Nanobody mutations against the XRCC1 BRCT domain

The target is a BRCT domain of rat XRCC1, a scaffold protein in DNA repair.

Target sequence: ELPDFFQGKHFFLYGEFPGDERRKLIRYVTAFNGELEDYMSDRVQFVITAQEWDPNFEEALMENPSLAFVRPRWIYSCNEKQKLLPHQLYGV

Starting nanobody (VHH, 126 residues): QVQLVESGGGLVQAGGSLRLSCAASGNISNVLDAGWYRQTPGSQRELVATIPDISNSDAGNTNYVDSVKGRFTISGDNAKNTVYLQMSSLKPEDTAVYYCNLDDLFSPRGKPREYWGQGTQVTVSS

The predicted pose of the binder on its target:
Amino acid sequence: ELPDFFQGKHFFLYGEFPGDERRKLIRYVTAFNGELEDYMSDRVQFVITAQEWDPNFEEALMENPSLAFVRPRWIYSCNEKQKLLPHQLYGV
Amino acid sequence: QVQLVESGGGLVQAGGSLRLSCAASGNISNVLDAGWYRQTPGSQRELVATIPDISNSDAGNTNYVDSVKGRFTISGDNAKNTVYLQMSSLKPEDTAVYYCNLDDLFSPRGKPREYWGQGTQVTVSS
């Protein structure tokens, strides 16, 4: 039985990801009971991206200042450690 | 403001090919659903092709109206925020104004999510 440390957390995967990383991110988020959003809904808490800071992120923050923009490494590290790590250490 | 500019239309003989382009300018995100639509005078705008999230090369869920399957190909260039429609084996019944449509999946509340181009004419002569 897998840990559920992403339960109640809503993720949006932004932009291009190298190789098979998008599939990996989907697998890990889902495996630990996180939810992937198909568009930028009010439920999104974490925007995961391999791209550099995008001017559109500033517009999103003006609407929802609590959004977190986080590198894929956070998800990978949570998987490696089998627990929820502080996303603040992996910010864009 | 976001603007969509279609190009690549024109007059072509039946059996010919054209490549339509739709380039987005302004502050639009890198996470876009896209589609091409066409319209003849006196008729409703008809779906031609859609491609989900052009930033995701594994999307795999392109859709086409039956009348263009095997002849038209929709594709995207996420780096340029540009969508294409490759049109081959053109028939007179493909004559129409072609419109591109972009749906910005990252658009914040209070900003338009859906954008339309002004249209580009395609005329296929027999």

The site on the target combines strand residues Phe12, Tyr14 and Val47, loops at Gly15–Phe17 and Asp38–Asp42, and helical residues including Arg22, Asn56, Phe57, Glu59, Ala60 and Glu63. Numbering is sequential along each chain, with no antibody scheme applied. Every structure and outcome here is computed, and nothing is measured in the lab. Each round mutates the working design, the best nanobody so far, and is compared with it.

Round 1. p.Ser55Ala in CDR2 appears to boost predicted binding. Ser55 packs on target Gly15 and hydrogen-bonds to its backbone, whereas alanine rests against target Glu16. Binder Asn56 gains hydrogen bonds to the target backbone at Gly15 and Phe17, although binder Asn27, Asn78 and Phe106 each lose a contact. Removing the hydroxyl may free this backbone for a better partner. Ala55 enters the working design.

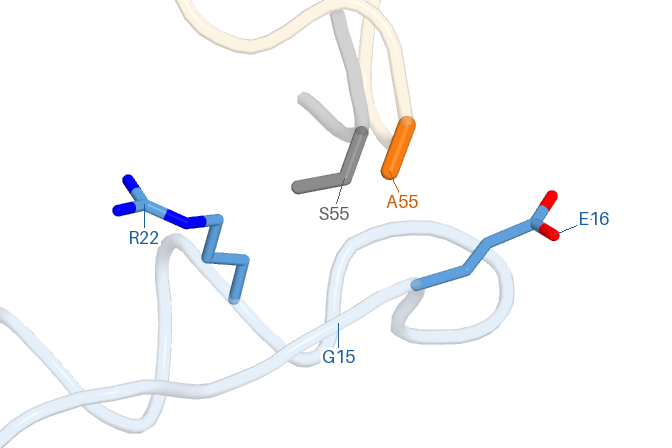
p.Ser55Ala beside target Gly15, Glu16 and Arg22, with the old side chain gray, the new one orange and target residues blue. Only one of the repeated predictions is pictured each time, with dashes for its possible hydrogen bonds; the discussion ignores those that don't recur across predictions.

Round 2. The variant with p.Val31Phe in CDR1 and p.Asn56Asp in CDR2 is predicted to bind far less tightly than the working design. No reliable pose emerges. Val31 normally lies against target Phe12 and Tyr14, while binder Asn56 holds the Gly15–Phe17 backbone. Added bulk or added charge could be responsible, and the pair does not separate them.

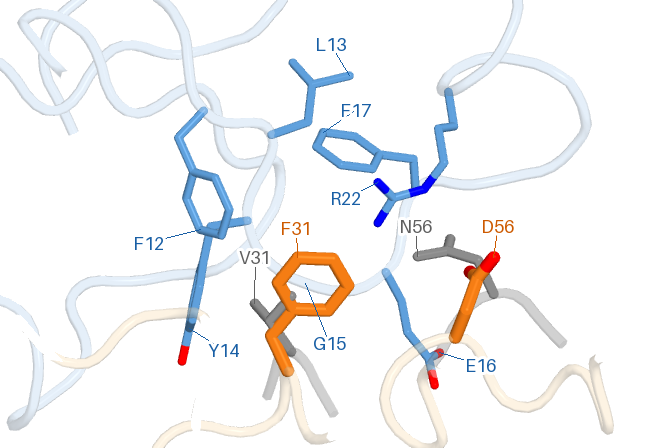
p.Val31Phe and p.Asn56Asp with target Phe12–Phe17 and Arg22.

Round 3. Combining p.Asn30Ser in CDR1 with p.Lys111Gln in CDR3 gives a large loss of predicted affinity. The binding mode becomes uncertain. Asn30 packs on target Tyr14 and Gly15, bonds to Tyr14 through its backbone and hydrogen-bonds to target Gln51, while Lys111 only grazes target Glu59. Serine may be too short to reach Gln51, but losing a positive charge near an acidic surface could also matter.

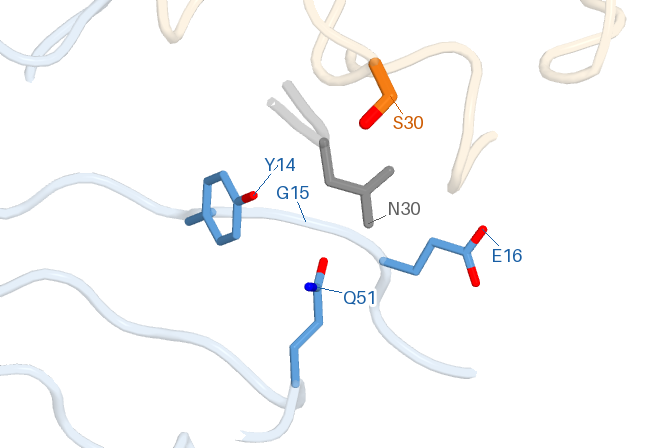
p.Asn30Ser with target Tyr14, Gly15, Glu16 and Gln51.

Round 4. Together, p.Leu105Ile and p.Phe106Trp in CDR3 appear to compromise predicted binding severely. The nanobody cannot be placed with confidence. Leu105 packs on target Tyr39 and shares a backbone hydrogen bond with target Met40. Phe106 fills a largely hydrophobic pocket formed by target Phe12, Tyr14, Met40, Val47, Asn56, Phe57 and Ala60. Tryptophan may overfill it, or isoleucine's branching near the backbone may disturb the loop.

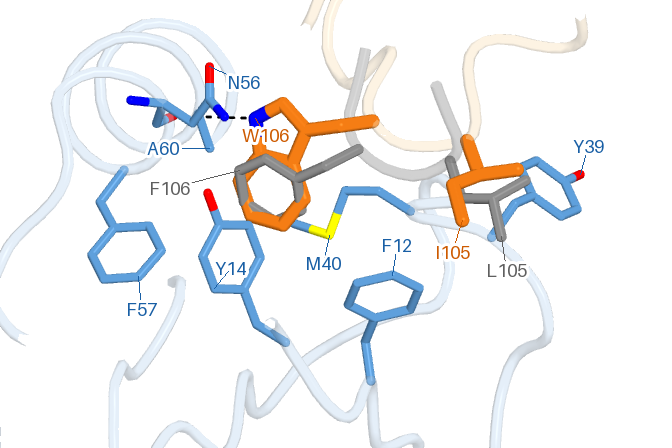
p.Leu105Ile and p.Phe106Trp with target residues including Phe12, Tyr39, Met40 and Phe57.

Round 5. With p.Asn56Asp alone, the modelled complex is far weaker than that of the working design. No dependable pose remains. Binder Asn56 packs on target Arg22 and bonds to the backbone of target Gly15 and Phe17. Aspartate has the same shape but cannot donate side-chain hydrogen bonds, and it brings negative charge near target Glu16. These costs seem to outweigh any attraction to Arg22.

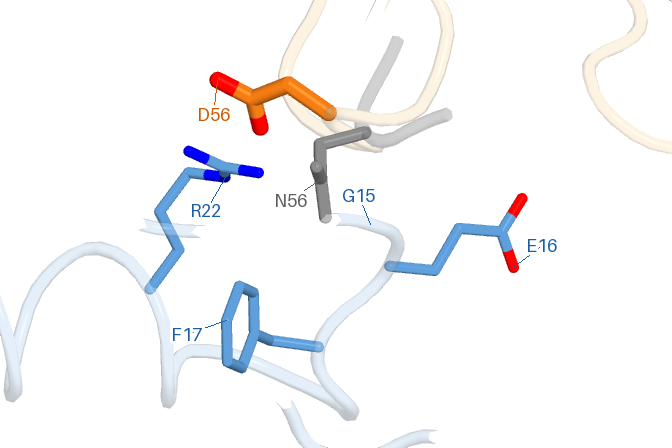
p.Asn56Asp with target Gly15, Glu16, Phe17 and Arg22.

Round 6. For p.Ala55Ser with p.Leu105Val, predicted affinity falls sharply. The placement is unreliable. Ala55 had been resting on target Glu16, and Leu105 on target Tyr39. Because Ser55 simply restores the starting residue, which supports a defined pose, suspicion falls mainly on valine. Its short, branched side chain may cover Tyr39 poorly.

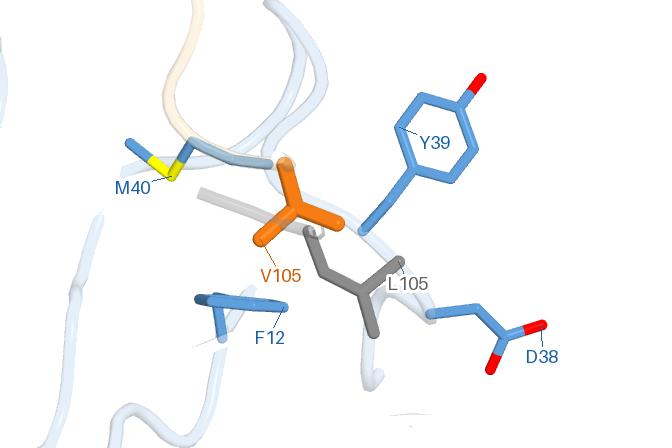
p.Leu105Val with target Phe12, Asp38, Tyr39 and Met40.

Round 7. The CDR3 pair p.Leu105Phe and p.Gly110Lys appears to weaken predicted binding greatly. No convincing complex forms. Gly110 has only a glancing contact with target Glu63, whereas Leu105 sits directly against target Tyr39. A rigid ring may not fit where leucine does, though replacing a flexible glycine could also reshape the loop.

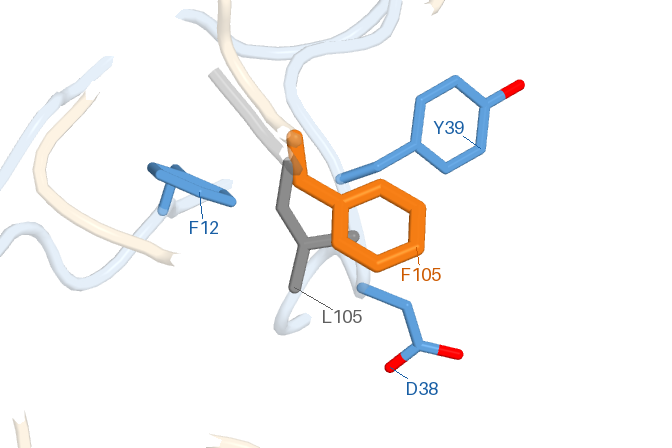
p.Leu105Phe laid onto the earlier design's pose, with target Phe12, Asp38 and Tyr39.

Round 8. The p.Arg109Asn variant, altered in CDR3, is expected to bind far less tightly than the working design. Its pose is unresolved. Arg109 forms a salt bridge with target Asp42 and a hydrogen bond from its own backbone to target Glu63. Short, neutral asparagine probably complements this acidic edge less well.

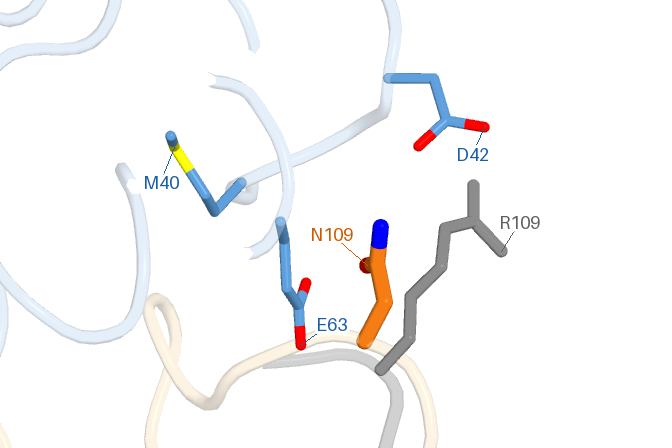
p.Arg109Asn laid onto the earlier design's pose, with target Met40, Asp42 and Glu63.

Round 9. p.Gly110Tyr brings a gain in predicted affinity. Where glycine merely brushes target Glu63, tyrosine packs against target Glu59 and hydrogen-bonds to it. The likely benefit is a ring that covers unused surface, with a hydroxyl suited to polar neighbours. Tyr110 is carried forward.

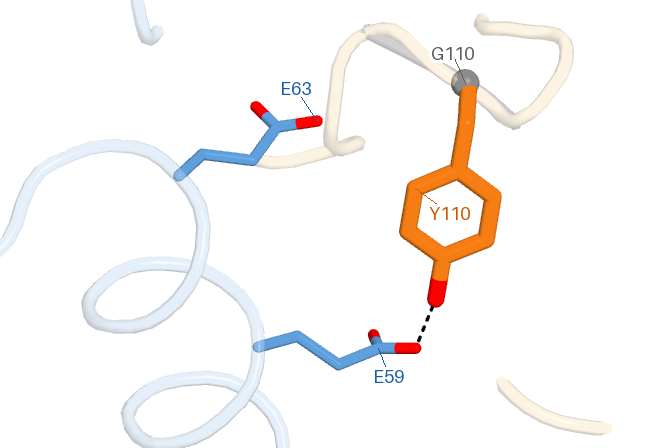
p.Gly110Tyr with target Glu59 and Glu63.

Round 10. p.Phe106Thr appears to compromise predicted binding heavily. No trustworthy pose is found. Phenylalanine occupies the pocket lined by target Phe12, Tyr14, Met40 and Phe57, and small, polar threonine would leave much of it empty. The close fit of the ring seems to anchor CDR3.

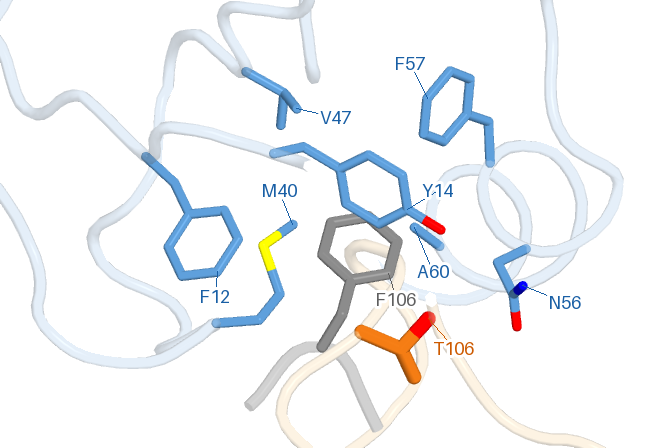
p.Phe106Thr laid onto the earlier design's pose, with target residues including Phe12, Tyr14, Met40 and Phe57.

Round 11. The variant with p.Asp58Gln in CDR2 and p.Asp103Leu in CDR3 is predicted to bind more tightly than the working design. Asp58 only skims target Arg23, and Asp103, Gln58 and Leu103 make no persistent target contact. Binder Tyr110 trades its hydrogen bond to target Glu59 for one to the Glu63 backbone and now packs on target Ser41 and Asp42. Binder Arg113 leaves target Tyr39. Shedding two negative charges may suit this acidic site, or CDR3 may settle differently. Neither mutation can take sole credit, and both are kept.

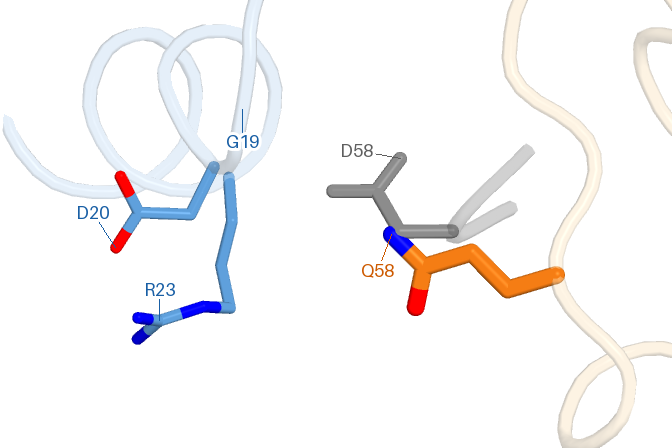
p.Asp58Gln with target Gly19, Asp20 and Arg23.

Round 12. Pairing p.Arg109Gln with p.Pro112Gly in CDR3 gives a steep drop in predicted affinity. Position 109 loses its backbone bond to target Glu63, and position 112 no longer packs on target Tyr39. Binder Tyr110 also loses its hold on target Ser41 and the Glu63 backbone. This stretch seems to loosen, through the lost charge, the lost rigidity of proline, or both.

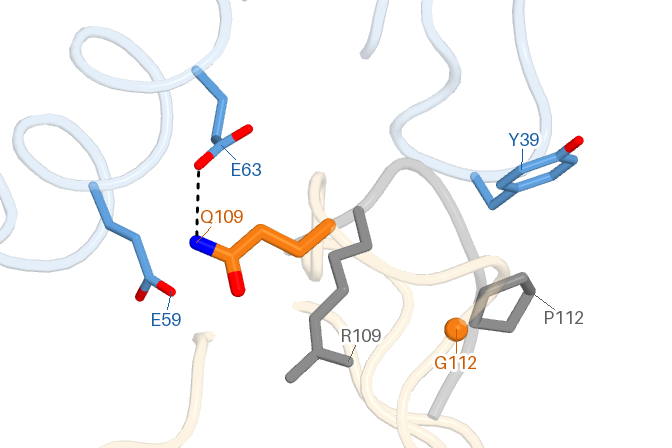
p.Arg109Gln and p.Pro112Gly with target Tyr39, Glu59 and Glu63.

Round 13. On its own, p.Val31Phe appears to impair predicted binding badly. The complex has no well-defined arrangement. Valine fits against target Phe12 and Tyr14, the same rings that contact binder Phe106, and there is probably no room for another aromatic group. Each mutation from round 2 is therefore damaging by itself in the models.

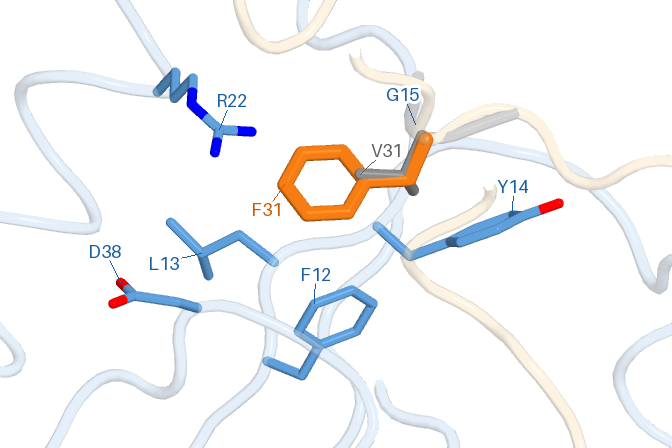
p.Val31Phe with target residues including Phe12, Tyr14 and Arg22.

Round 14. The p.Arg109His variant is predicted to bind about as tightly as the working design. Histidine keeps the backbone bond to target Glu63 and adds another hydrogen bond to it, while binder Ala55 picks up contact with target Gly15. Arginine's salt bridge to target Asp42 is already absent in this background, so engaging Glu63 may be enough. The contacts do not fully explain why histidine succeeds where asparagine earlier did not. Arg109 stays.

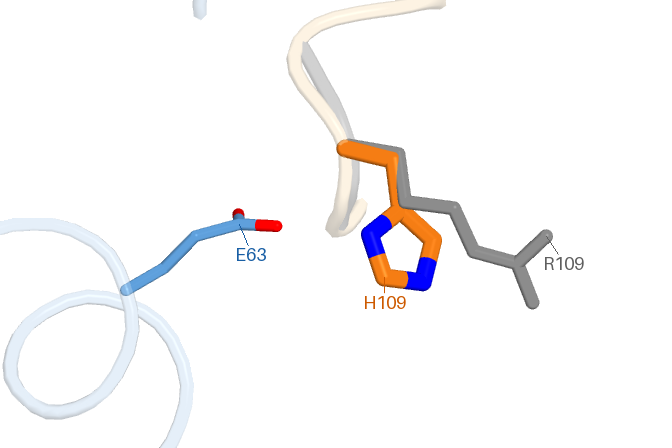
p.Arg109His with target Glu63.

Round 15. For p.Asn30Asp with p.Asn56Ala, the computed affinity is much lower. Asp30 retains the contacts with target Tyr14 and Gln51, but loses packing on target Gly15 and sits near the like charge of target Asp54. Ala56 still touches target Arg22 but makes neither hydrogen bond to the Gly15–Phe17 backbone. Repulsion and missing bonds are both plausible costs, and their shares are unknown.

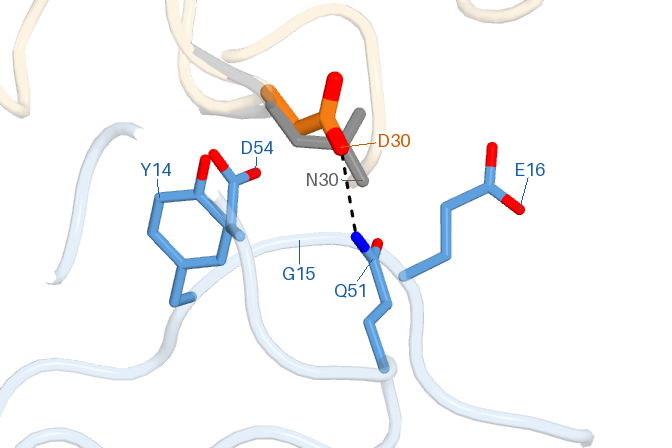
p.Asn30Asp with target Tyr14, Gly15, Glu16, Gln51 and Asp54.

Round 16. p.Leu105Phe with p.Pro108Ala in CDR3 appears to undermine predicted binding severely. No credible pose results. Leu105 normally packs on target Tyr39 and Pro108 on target Glu59. Phe105 is shared with round 7, which suggests a poor fit, but alanine could also relax a turn that proline holds in shape.

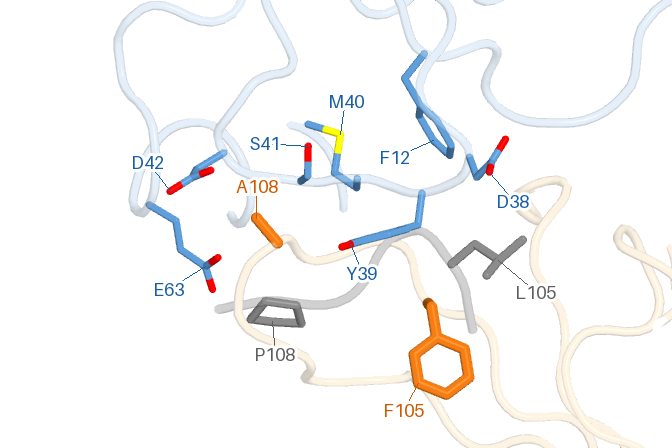
p.Leu105Phe and p.Pro108Ala with target residues including Tyr39, Met40 and Glu63.

Round 17. The modelled complex with p.Pro112Phe is far weaker than that of the working design. Its geometry is uncertain. Pro112 packs on target Tyr39, and phenylalanine offers more hydrophobic surface without proline's backbone restraint. Taken with the glycine variant in round 12, this suggests that a compact, rigid residue matters here.

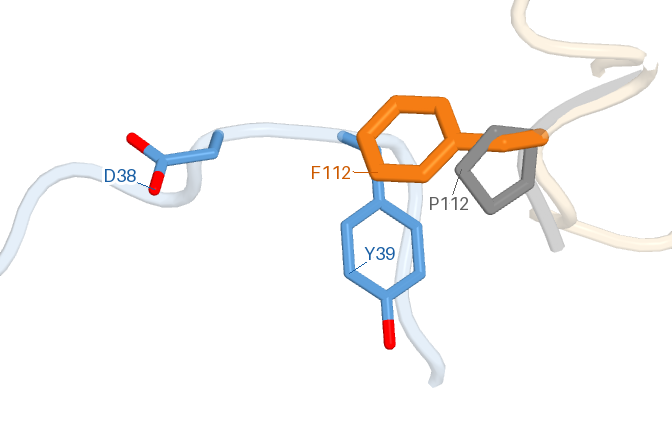
p.Pro112Phe laid onto the earlier design's pose, with target Asp38 and Tyr39.

Round 18. p.Tyr110Lys gives a loss of predicted affinity. Lysine packs on target Asp42 and forms a salt bridge with it, but gives up tyrosine's packing on target Ser41 and hydrogen bond to the target Glu63 backbone. An exposed charge pair seems not to repay the ring's broader fit. The pose survives, which adds suspicion to Phe105 in round 7, although the background differs.

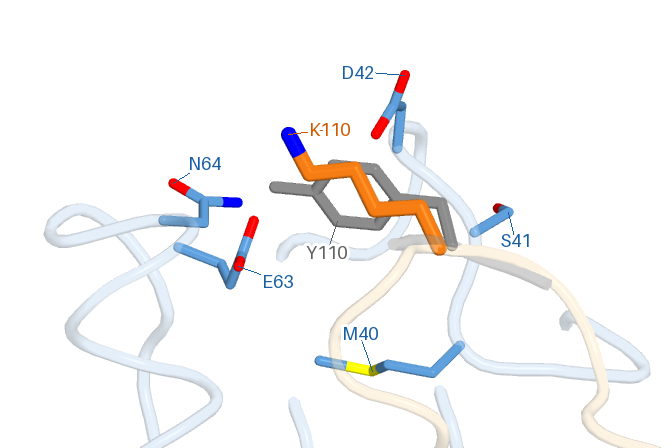
p.Tyr110Lys with target Met40, Ser41, Asp42, Glu63 and Asn64.

Round 19. p.Leu105Pro appears to compromise predicted binding drastically. The nanobody finds no assured position. Leu105 combines packing on target Tyr39 with a backbone bond to target Met40. Proline lacks both leucine's reach and a backbone NH, and its ring probably distorts the loop just before binder Phe106.

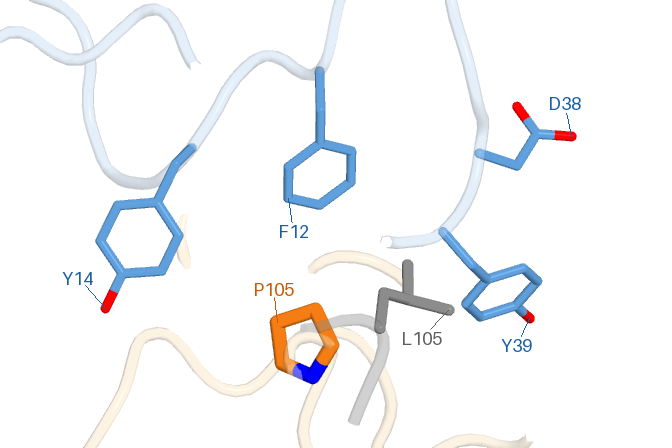
p.Leu105Pro with target Phe12, Tyr14, Asp38 and Tyr39.

The best design overall is the one from round 11, carrying p.Ser55Ala, p.Asp58Gln, p.Asp103Leu and p.Gly110Tyr. It is predicted to bind far better than the starting nanobody, and its interface is modelled with confidence.

Final sequence: QVQLVESGGGLVQAGGSLRLSCAASGNISNVLDAGWYRQTPGSQRELVATIPDIANSQAGNTNYVDSVKGRFTISGDNAKNTVYLQMSSLKPEDTAVYYCNLLDLFSPRYKPREYWGQGTQVTVSS

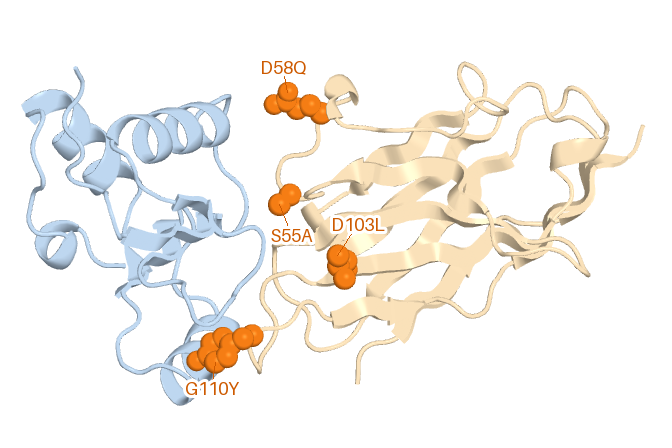
The whole final complex, with the target pale blue, the binder pale orange and side chains that differ from the start as orange spheres.

The predictions favor a closely fitted hydrophobic core: binder Phe106 in the pocket around target Phe12, Tyr14, Met40 and Phe57, compact Val31 beside it, and Leu105 and Pro112 against target Tyr39. They disfavor a small polar residue at 106, aromatic bulk at 31 or 112, and proline at 105. Other replacements at 105, and tryptophan at 106, also fare badly, though only in pairs.

Along the target's Tyr14–Phe17 stretch, the predictions favor neutral amides at binder positions 30 and 56, with alanine at 55. Aspartate is to be avoided at 56 and is suspect at 30. At the acidic edge around target Asp42 and Glu63, they favor tyrosine over glycine or lysine at binder position 110, and arginine or histidine over neutral amides at 109. Replacing binder Asp58 and Asp103 together is also favored, while binder Asp53 forms a salt bridge with target Arg22 in the final model, so charge is best judged position by position.